The target is a CMP/dCMP-type deaminase domain-containing protein from Alphaproteobacteria.

Target sequence: MPNDLDLRMMARCIELSRASIAAGELPFGCVICHDEEIVSEATNRVVRDGDVTRHAEMVAMSEAQRVLGTKRLSRCTLYTNVEPCAMCCYCIRETRMRKVVYAIRSPIMGGHSKWKVLQDEEISGVIPEVFGRVPEITGAVMREEAEAVWRDWHPMIWRIITFRGCFGGVAQAAAEVPRREGFFRRLTLLHR

Starting minibinder sequence: MKLSPEQVQELSNLLVAMYRHRGIDVDDEEVKKAVEEGGFKDPIDYVEKYGFDLFDDYLFSKM

Modelled complex:
Amino acid sequence: MPNDLDLRMMARCIELSRASIAAGELPFGCVICHDEEIVSEATNRVVRDGDVTRHAEMVAMSEAQRVLGTKRLSRCTLYTNVEPCAMCCYCIRETRMRKVVYAIRSPIMGGHSKWKVLQDEEISGVIPEVFGRVPEITGAVMREEAEAVWRDWHPMIWRIITFRGCFGGVAQAAAEVPRREGFFRRLTLLHR
Amino acid sequence: MKLSPEQVQELSNLLVAMYRHRGIDVDDEEVKKAVEEGGFKDPIDYVEKYGFDLFDDYLFSKM
Repeated sequence: MPNDLDLRMMARCIELSRASIAAGELPFGCVICHDEEIVSEATNRVVRDGDVTRHAEMVAMSEAQRVLGTKRLSRCTLYTNVEPCAMCCYCIRETRMRKVVYAIRSPIMGGHSKWKVLQDEEISGVIPEVFGRVPEITGAVMREEAEAVWRDWHPMIWRIITFRGCFGGVAQAAAEVPRREGFFRRLTLLHR
Repeated sequence: MKLSPEQVQELSNLLVAMYRHRGIDVDDEEVKKAVEEGGFKDPIDYVEKYGFDLFDDYLFSKM
């Protein structure tokens, strides 16, 4: 299903996810191509910018619009190592992105797997002049290579987030996670 | 049966980071001792029992 360009661009996302770590961010990378040419590349900037909206996908879409001089990215493909969240998916829809390719699923947080924003036909129907058609979607492209960056970076965090179903894993396993306890009870046990 | 010394150190570092992210002053050695004495075999057991809210806040502040 993925073509040669998809593989090359996902490999680039995986490189960017490593660069993201070096910049003090979580391992997120995003590449946007117009036809076969890269028009933007990004890492996460949430920590550096102090801004929850500064996901790699958001940064890349903002830059792509600037570079191409248009808010309509209808000839673009967005490549990202982790399935985009609902926020990013809505922007993907509003830019009329032609195609989205990702490596790692996000079962409990993803805008494709959980929230169904990415493939939502109703969005297309409400204001078609703005949102256009549902993009072509390809997941699990170079999944093992993308996961290796996370696992090698922090095996313990990776184990916890896959157990939770945040990234990787399956939504059904995540649904069985025990209920959370209140903030202050944790202090009592650690402070004795 | 027990966490390895490497796992103890990694989990302790993570717990300290999680608490300090919330502005909670903790002593590194006290946290490490609590991890060593906790008796759980898996780091997930520690986070599941006492830490998912704190872990979520720490990790997702970076997302």

All structures and binding outcomes described here are computed predictions, and none comes from an experiment.

## Round 1: Position 54

Swapping L to H at position 54 gives a design predicted to bind far worse than the start. The leucine, in the binder's fourth helix, rests against target F183, whereas the histidine variant cannot be placed reliably on the target. A more polar ring probably suits this greasy contact poorly.

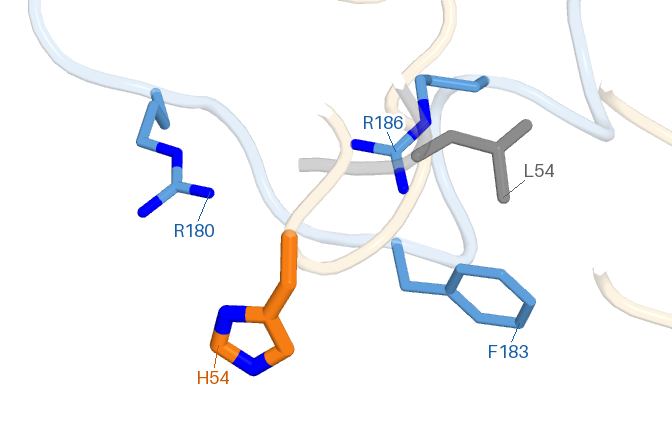
L to H at position 54, overlaid on the earlier pose, with the old side chain gray, the new one orange and target R180, F183 and R186 blue. Each close-up shows one of several predicted models, with close polar atoms joined by dashes; the text counts only contacts that most of the models share.

## Round 2: Positions 48 and 52

Together, E to M at position 48 and F to N at position 52 leave predicted binding about the same. In helix 3, the glutamate only grazes target F163, while methionine lies against F163 and R164. In helix 4, position 52 trades packing on those same residues for a hydrogen bond to R164, and the binder shifts. Gains and losses may cancel, and neither swap is kept.

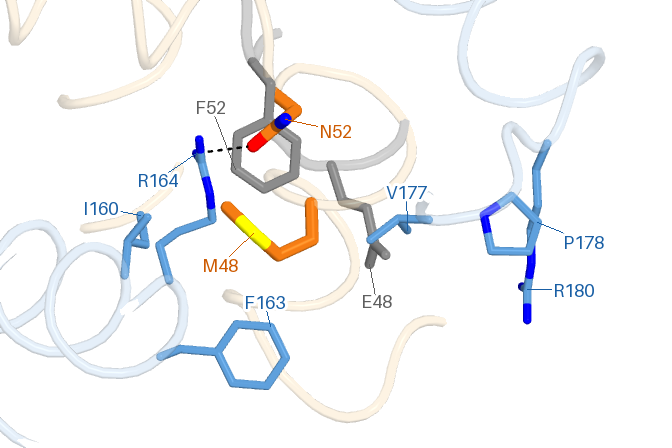
E to M at position 48 and F to N at position 52, near target F163 and R164.

## Round 3: Position 60

With F to I at position 60, the binder is predicted to bind far worse. The original ring reaches from helix 4 to target M109 and C166, and without it no dependable complex emerges. Isoleucine is also hydrophobic, so size or shape seems to matter here.

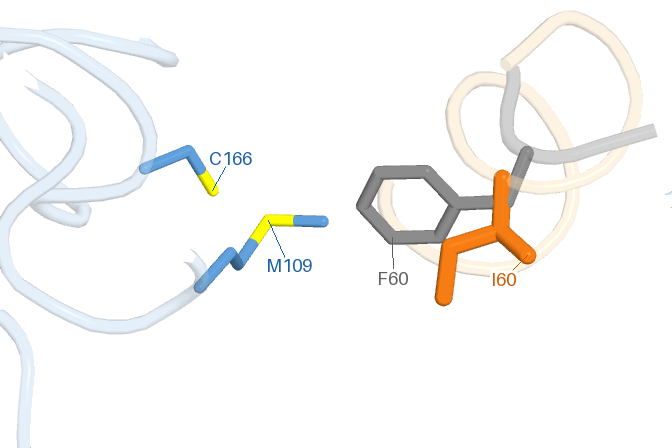
F to I at position 60, beside target M109 and C166.

## Round 4: Positions 11 and 63

A design carrying L to V at position 11 and M to Y at position 63 is predicted to bind worse. Binder L11, in helix 1, touches target M156. The binder's terminal M63 nestles among target L26, F28, M109 and F167, with a backbone hydrogen bond to H55. The variant's placement is uncertain, and either the shorter valine or the bulkier tyrosine could be responsible.

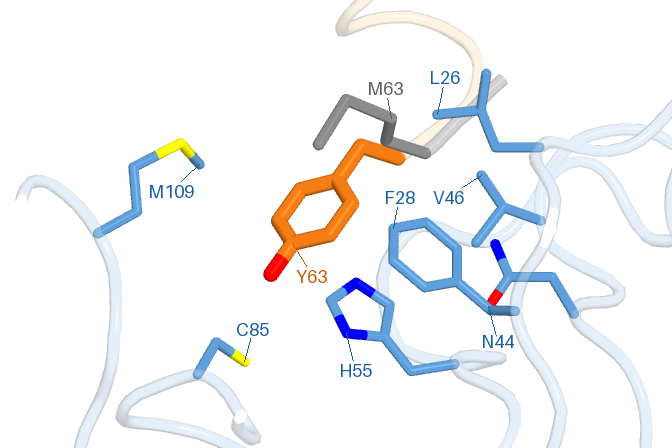
M to Y at position 63, among target L26, F28, H55 and M109.

## Round 5: Position 54

Changing L to K at position 54 makes predicted binding far worse. A charged side chain replaces the leucine that meets target F183, and no convincing bound arrangement results. Taken with histidine, this suggests that the position favors a nonpolar residue.

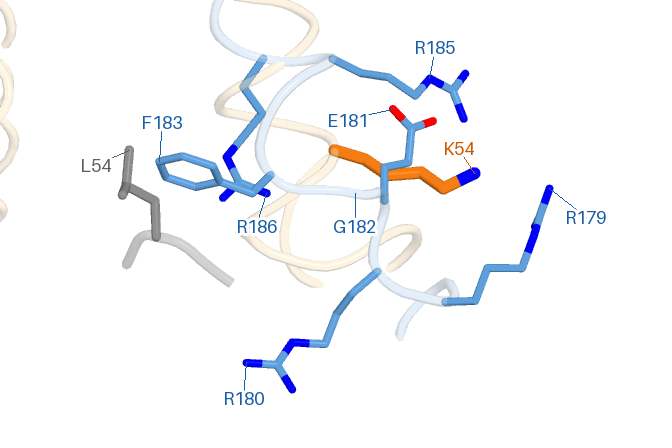
L to K at position 54, overlaid on the earlier pose near target R180, F183 and R186.

## Round 6: Positions 22 and 55

R to Q at position 22 comes with F to L at position 55, and the result is predicted to bind far worse. Beforehand, binder R22 in helix 1 leans on target F183, and binder F55 in helix 4 sits against target I157, I160 and I161. The new contacts cannot be determined. Leucine may cover those isoleucines less fully, but the swaps' effects cannot be separated.

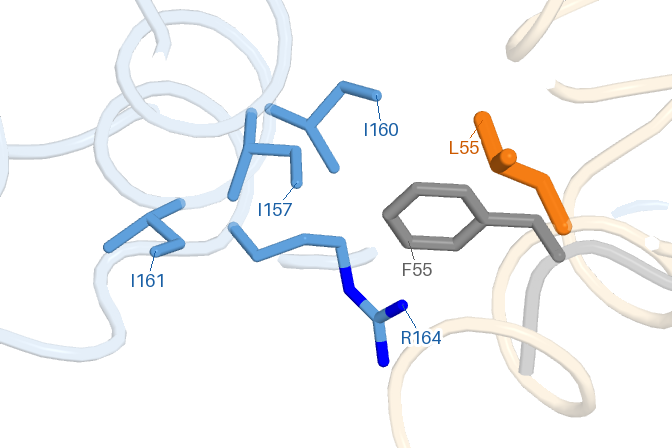
F to L at position 55, facing target I157, I160 and I161.

## Round 7: Position 60

After F to V at position 60, the design is predicted to bind far worse. It finds no well-defined position on the target. Like isoleucine, valine is short and branches near the backbone, so it probably cannot span target M109 and C166 as the ring does.

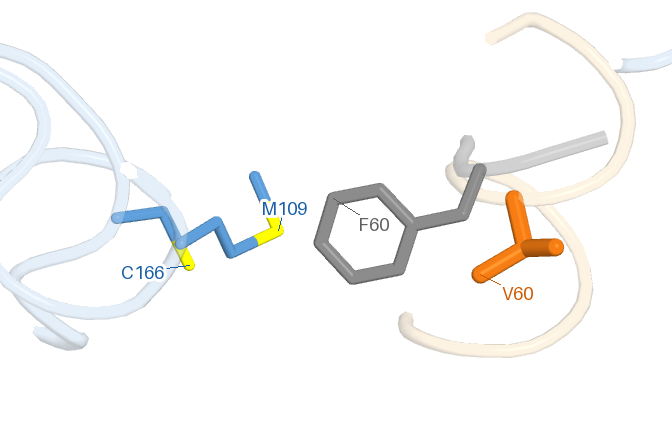
F to V at position 60, beside target M109 and C166.

## Round 8: Position 43

Swapping P to I at position 43 leads to far worse predicted binding. The proline sits at the start of helix 3 against target M156, while the variant's contacts are unresolved. Proline restricts the backbone and often suits a helix's first turn, so the loss may reflect local geometry.

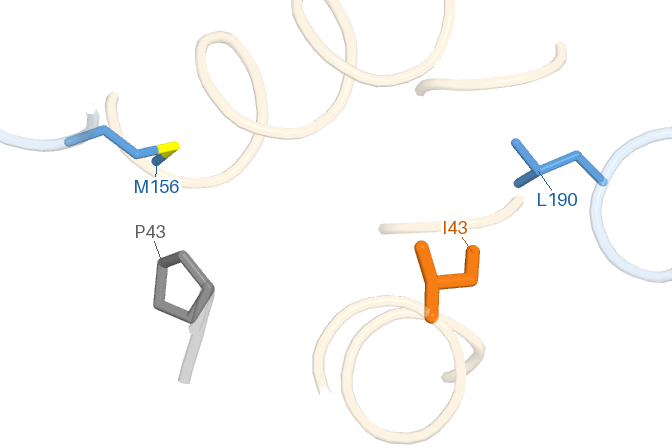
P to I at position 43, overlaid on the earlier pose near target M156 and L190.

## Round 9: Position 55

The variant with F to V at position 55 is predicted to bind worse. It yields no trustworthy complex, but a small valine plausibly leaves a gap where the ring meets target I157, I160 and I161. The starting sequence remains the best design so far.

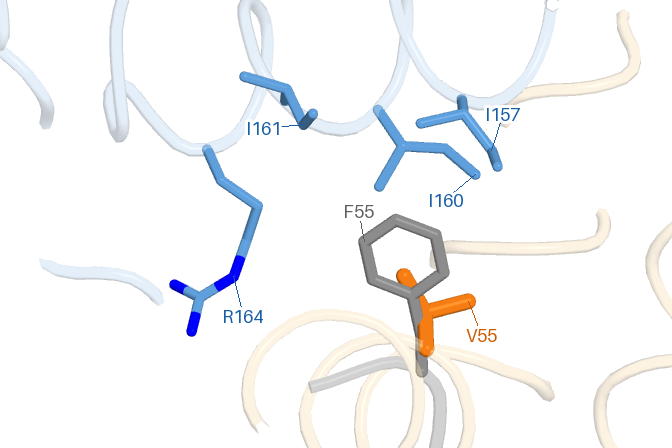
F to V at position 55, facing target I157, I160 and I161.

## Round 10: Position 38

With G to E at position 38, the design is predicted to bind far better. The glycine in helix 2 has no steady target contact, whereas glutamate forms a salt bridge with target R180 and lies against F184.

The binder also shifts. Its Q7, L14 and L15 gain contacts with target M156, H154 and F184, respectively, while its Y50, L54 and M63 lose packing on target R186, F183 and M109. The benefit could come from the new contacts or from replacing flexible glycine with a residue that favors helices. This becomes the best design so far.

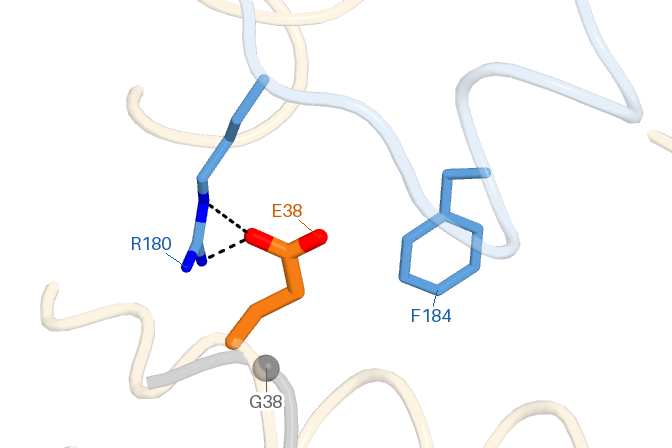
G to E at position 38, beside target R180 and F184.

## Round 11: Position 38

Changing E to Q at position 38 makes little difference to predicted binding. Neutral glutamine holds on to neither target R180 nor F184, and the binder shifts again. The salt bridge therefore seems dispensable, and a steadier helix would explain why both replacements for glycine fare similarly. Binder E38 stays.

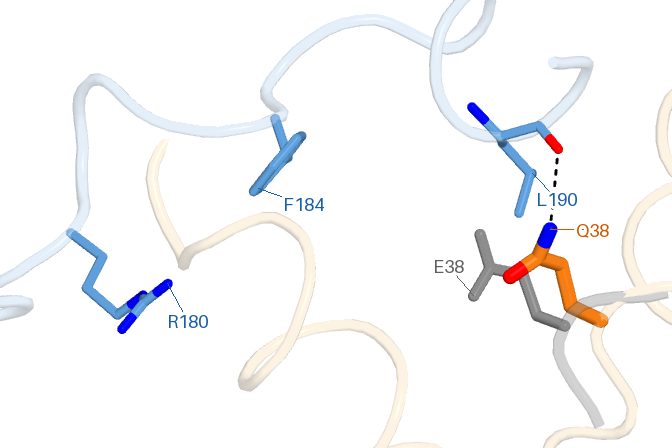
E to Q at position 38, with target R180, F184 and L190.

## Round 12: Positions 11 and 59

Combining L to F at position 11 with L to I at position 59 gives a design predicted to bind better. In the current pose, binder L11 only brushes target M156, and the larger phenylalanine packs against it. Position 59, in helix 4, touches target L26 and I157 with either residue. Fuller contact with M156 is a plausible cause, though neither swap is tested alone. Both carry forward in the best design so far.

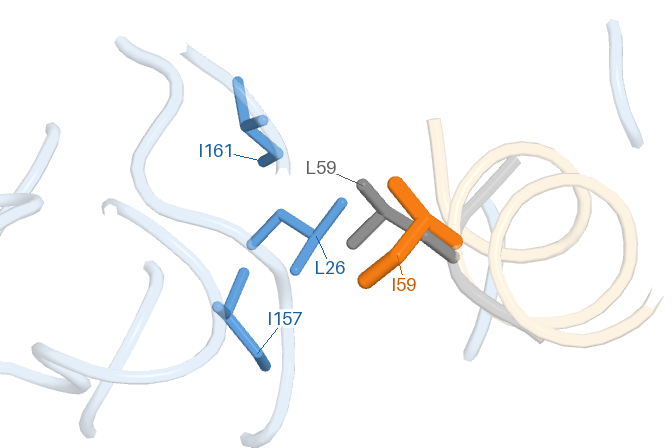
L to I at position 59, near target L26, I157 and I161.

## Round 13: Position 3

Predicted binding is worse with L to V at position 3. Neither residue in this loop engages the target steadily. Elsewhere, binder P43 loses touch with target R159, but the contacts offer no direct explanation.

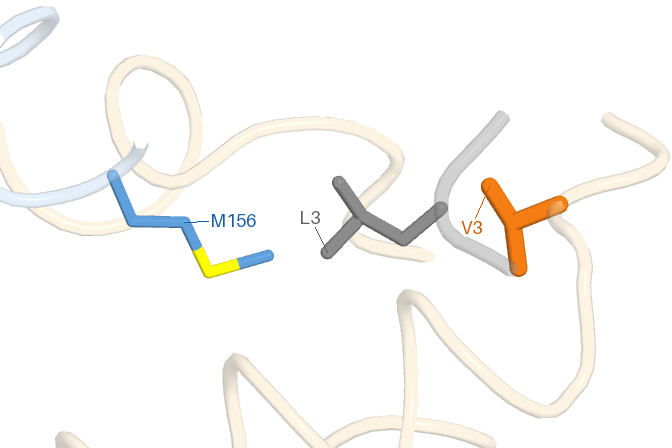
L to V at position 3, shown with target M156.

## Round 14: Positions 7 and 34

With Q to I at position 7 and A to W at position 34, the binder is predicted to bind worse. Position 7, in helix 1, still meets target M156. In helix 2, the small alanine fits against target F183 and F184, but tryptophan makes no lasting contact. The pose shifts, and binder L15 parts from target F184. Crowding by tryptophan is a reasonable guess, although the other swap may contribute.

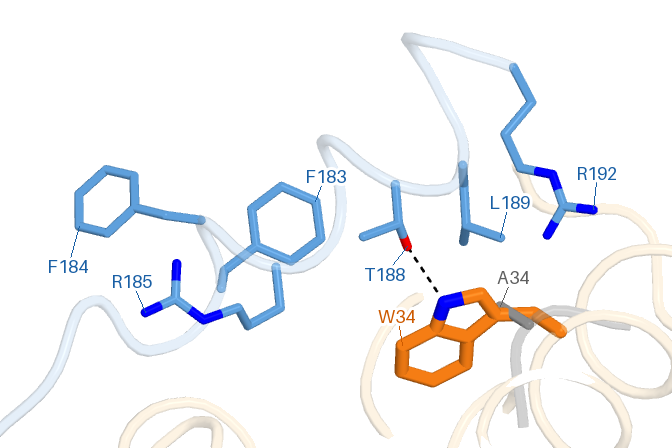
A to W at position 34, near target F183 and F184.

## Round 15: Position 51

Swapping G to V at position 51 yields a design predicted to bind far worse. The glycine skims target A175 and the valine skims H191, while elsewhere binder Q7, L14 and Y19 lose contacts and E10 and I44 gain them. This loop joins helices 3 and 4, and it may need backbone angles that glycine adopts easily and valine resists.

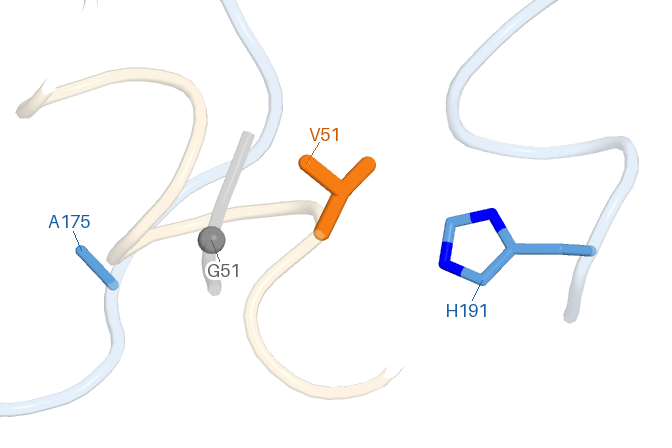
G to V at position 51, with target A175 and H191.

## Round 16: Positions 14 and 44

L to R at position 14, paired with I to M at position 44, makes predicted binding far worse. Binder L14 in helix 1 lies against target H154, M156 and I157, and binder I44 in helix 3 meets target R159 and F163. The variant has no reliable placement. Putting arginine's charge into a largely hydrophobic patch is the likelier problem, but its effect is not isolated.

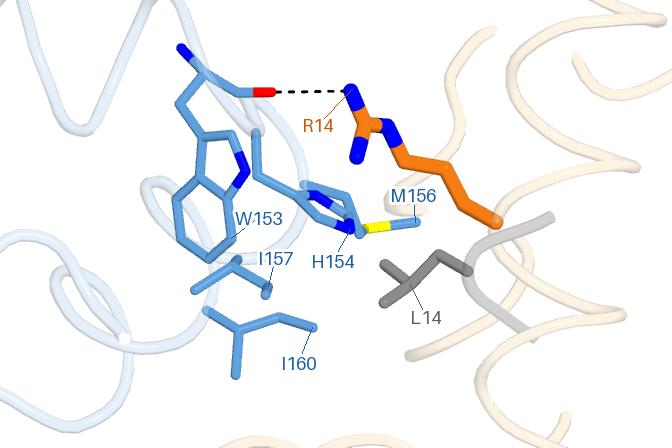
L to R at position 14, among target H154, M156 and I157.

## Round 17: Positions 52 and 55

The design with F to Y at position 52 and F to L at position 55 is predicted to bind far worse. Tyrosine keeps target F163 and R164 but exchanges I160 and Q172 for A173. Leucine retains target I160 while losing I157 and I161, and binder V47 also loses packing. This fits a need for a large side chain at position 55, though tyrosine may share the blame.

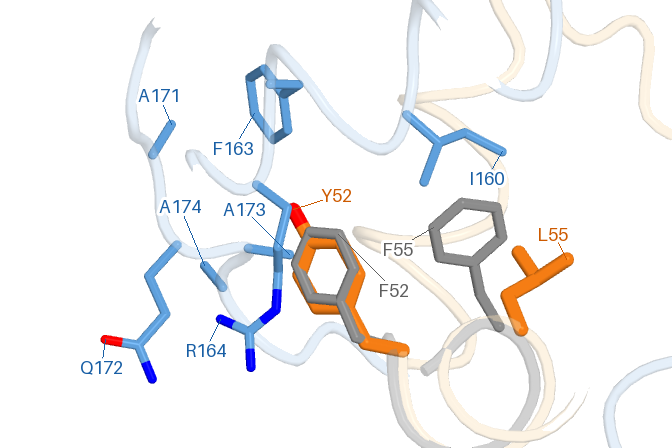
F to Y at position 52 and F to L at position 55, near target I160, F163 and R164.

## Round 18: Position 35

Changing V to F at position 35 leaves the binder predicted to bind worse. Both residues reach target F184 from helix 2, but with the larger ring, binder F40 loses its own contact there. The added bulk may displace a neighbor at an already well-filled site.

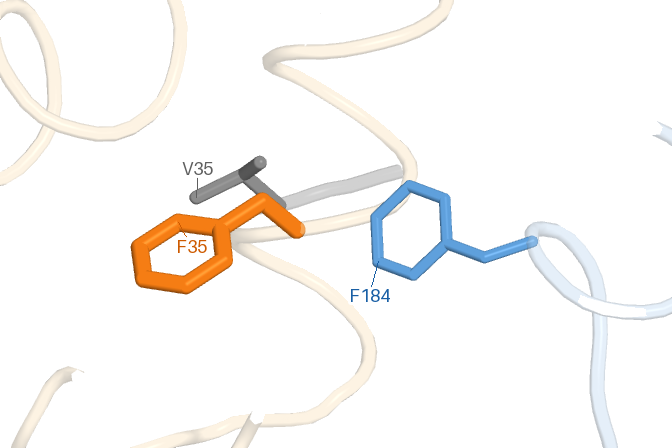
V to F at position 35, beside target F184.

## The final design and what the target favors

The best design overall comes from round 12 and is predicted to bind far better than the start, with a confidently modelled interface. It carries L to F at position 11, G to E at position 38 and L to I at position 59.

Final sequence: MKLSPEQVQEFSNLLVAMYRHRGIDVDDEEVKKAVEEEGFKDPIDYVEKYGFDLFDDYIFSKM

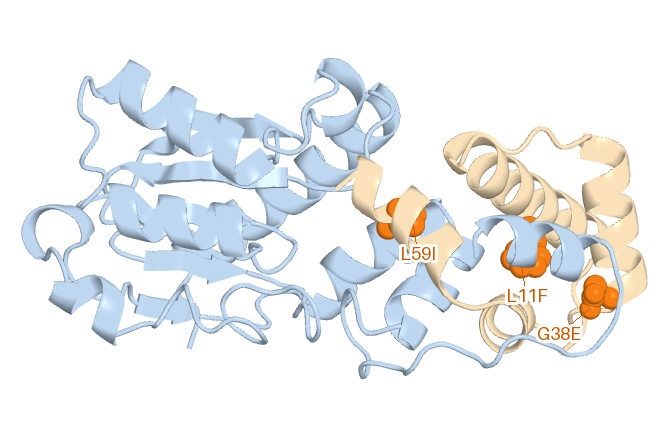
The whole final complex, with the target pale blue, the binder pale orange and side chains that differ from the start as orange spheres.

The predictions favor a mostly hydrophobic interface with closely matched shapes. Binder F11, L14, P43, I44, V47, F52 and F55 cover the target helix from M156 to R164, while binder D42 and D56 form salt bridges with target R159 and R164. Binder I59, K62 and M63 gather around target L26, and binder F60 meets target M109 and C166. At positions 55 and 60, phenylalanine is favored over the smaller aliphatic residues tried.

Around target F183 and F184, the predictions favor compact side chains such as binder A34 and V35, with helix-friendly glutamate or glutamine at position 38. They also favor keeping the binder's L3, P43, G51 and L54. The changes they discourage are extra bulk against target F184, polar or charged residues at binder position 54 and, less certainly, a charge at position 14.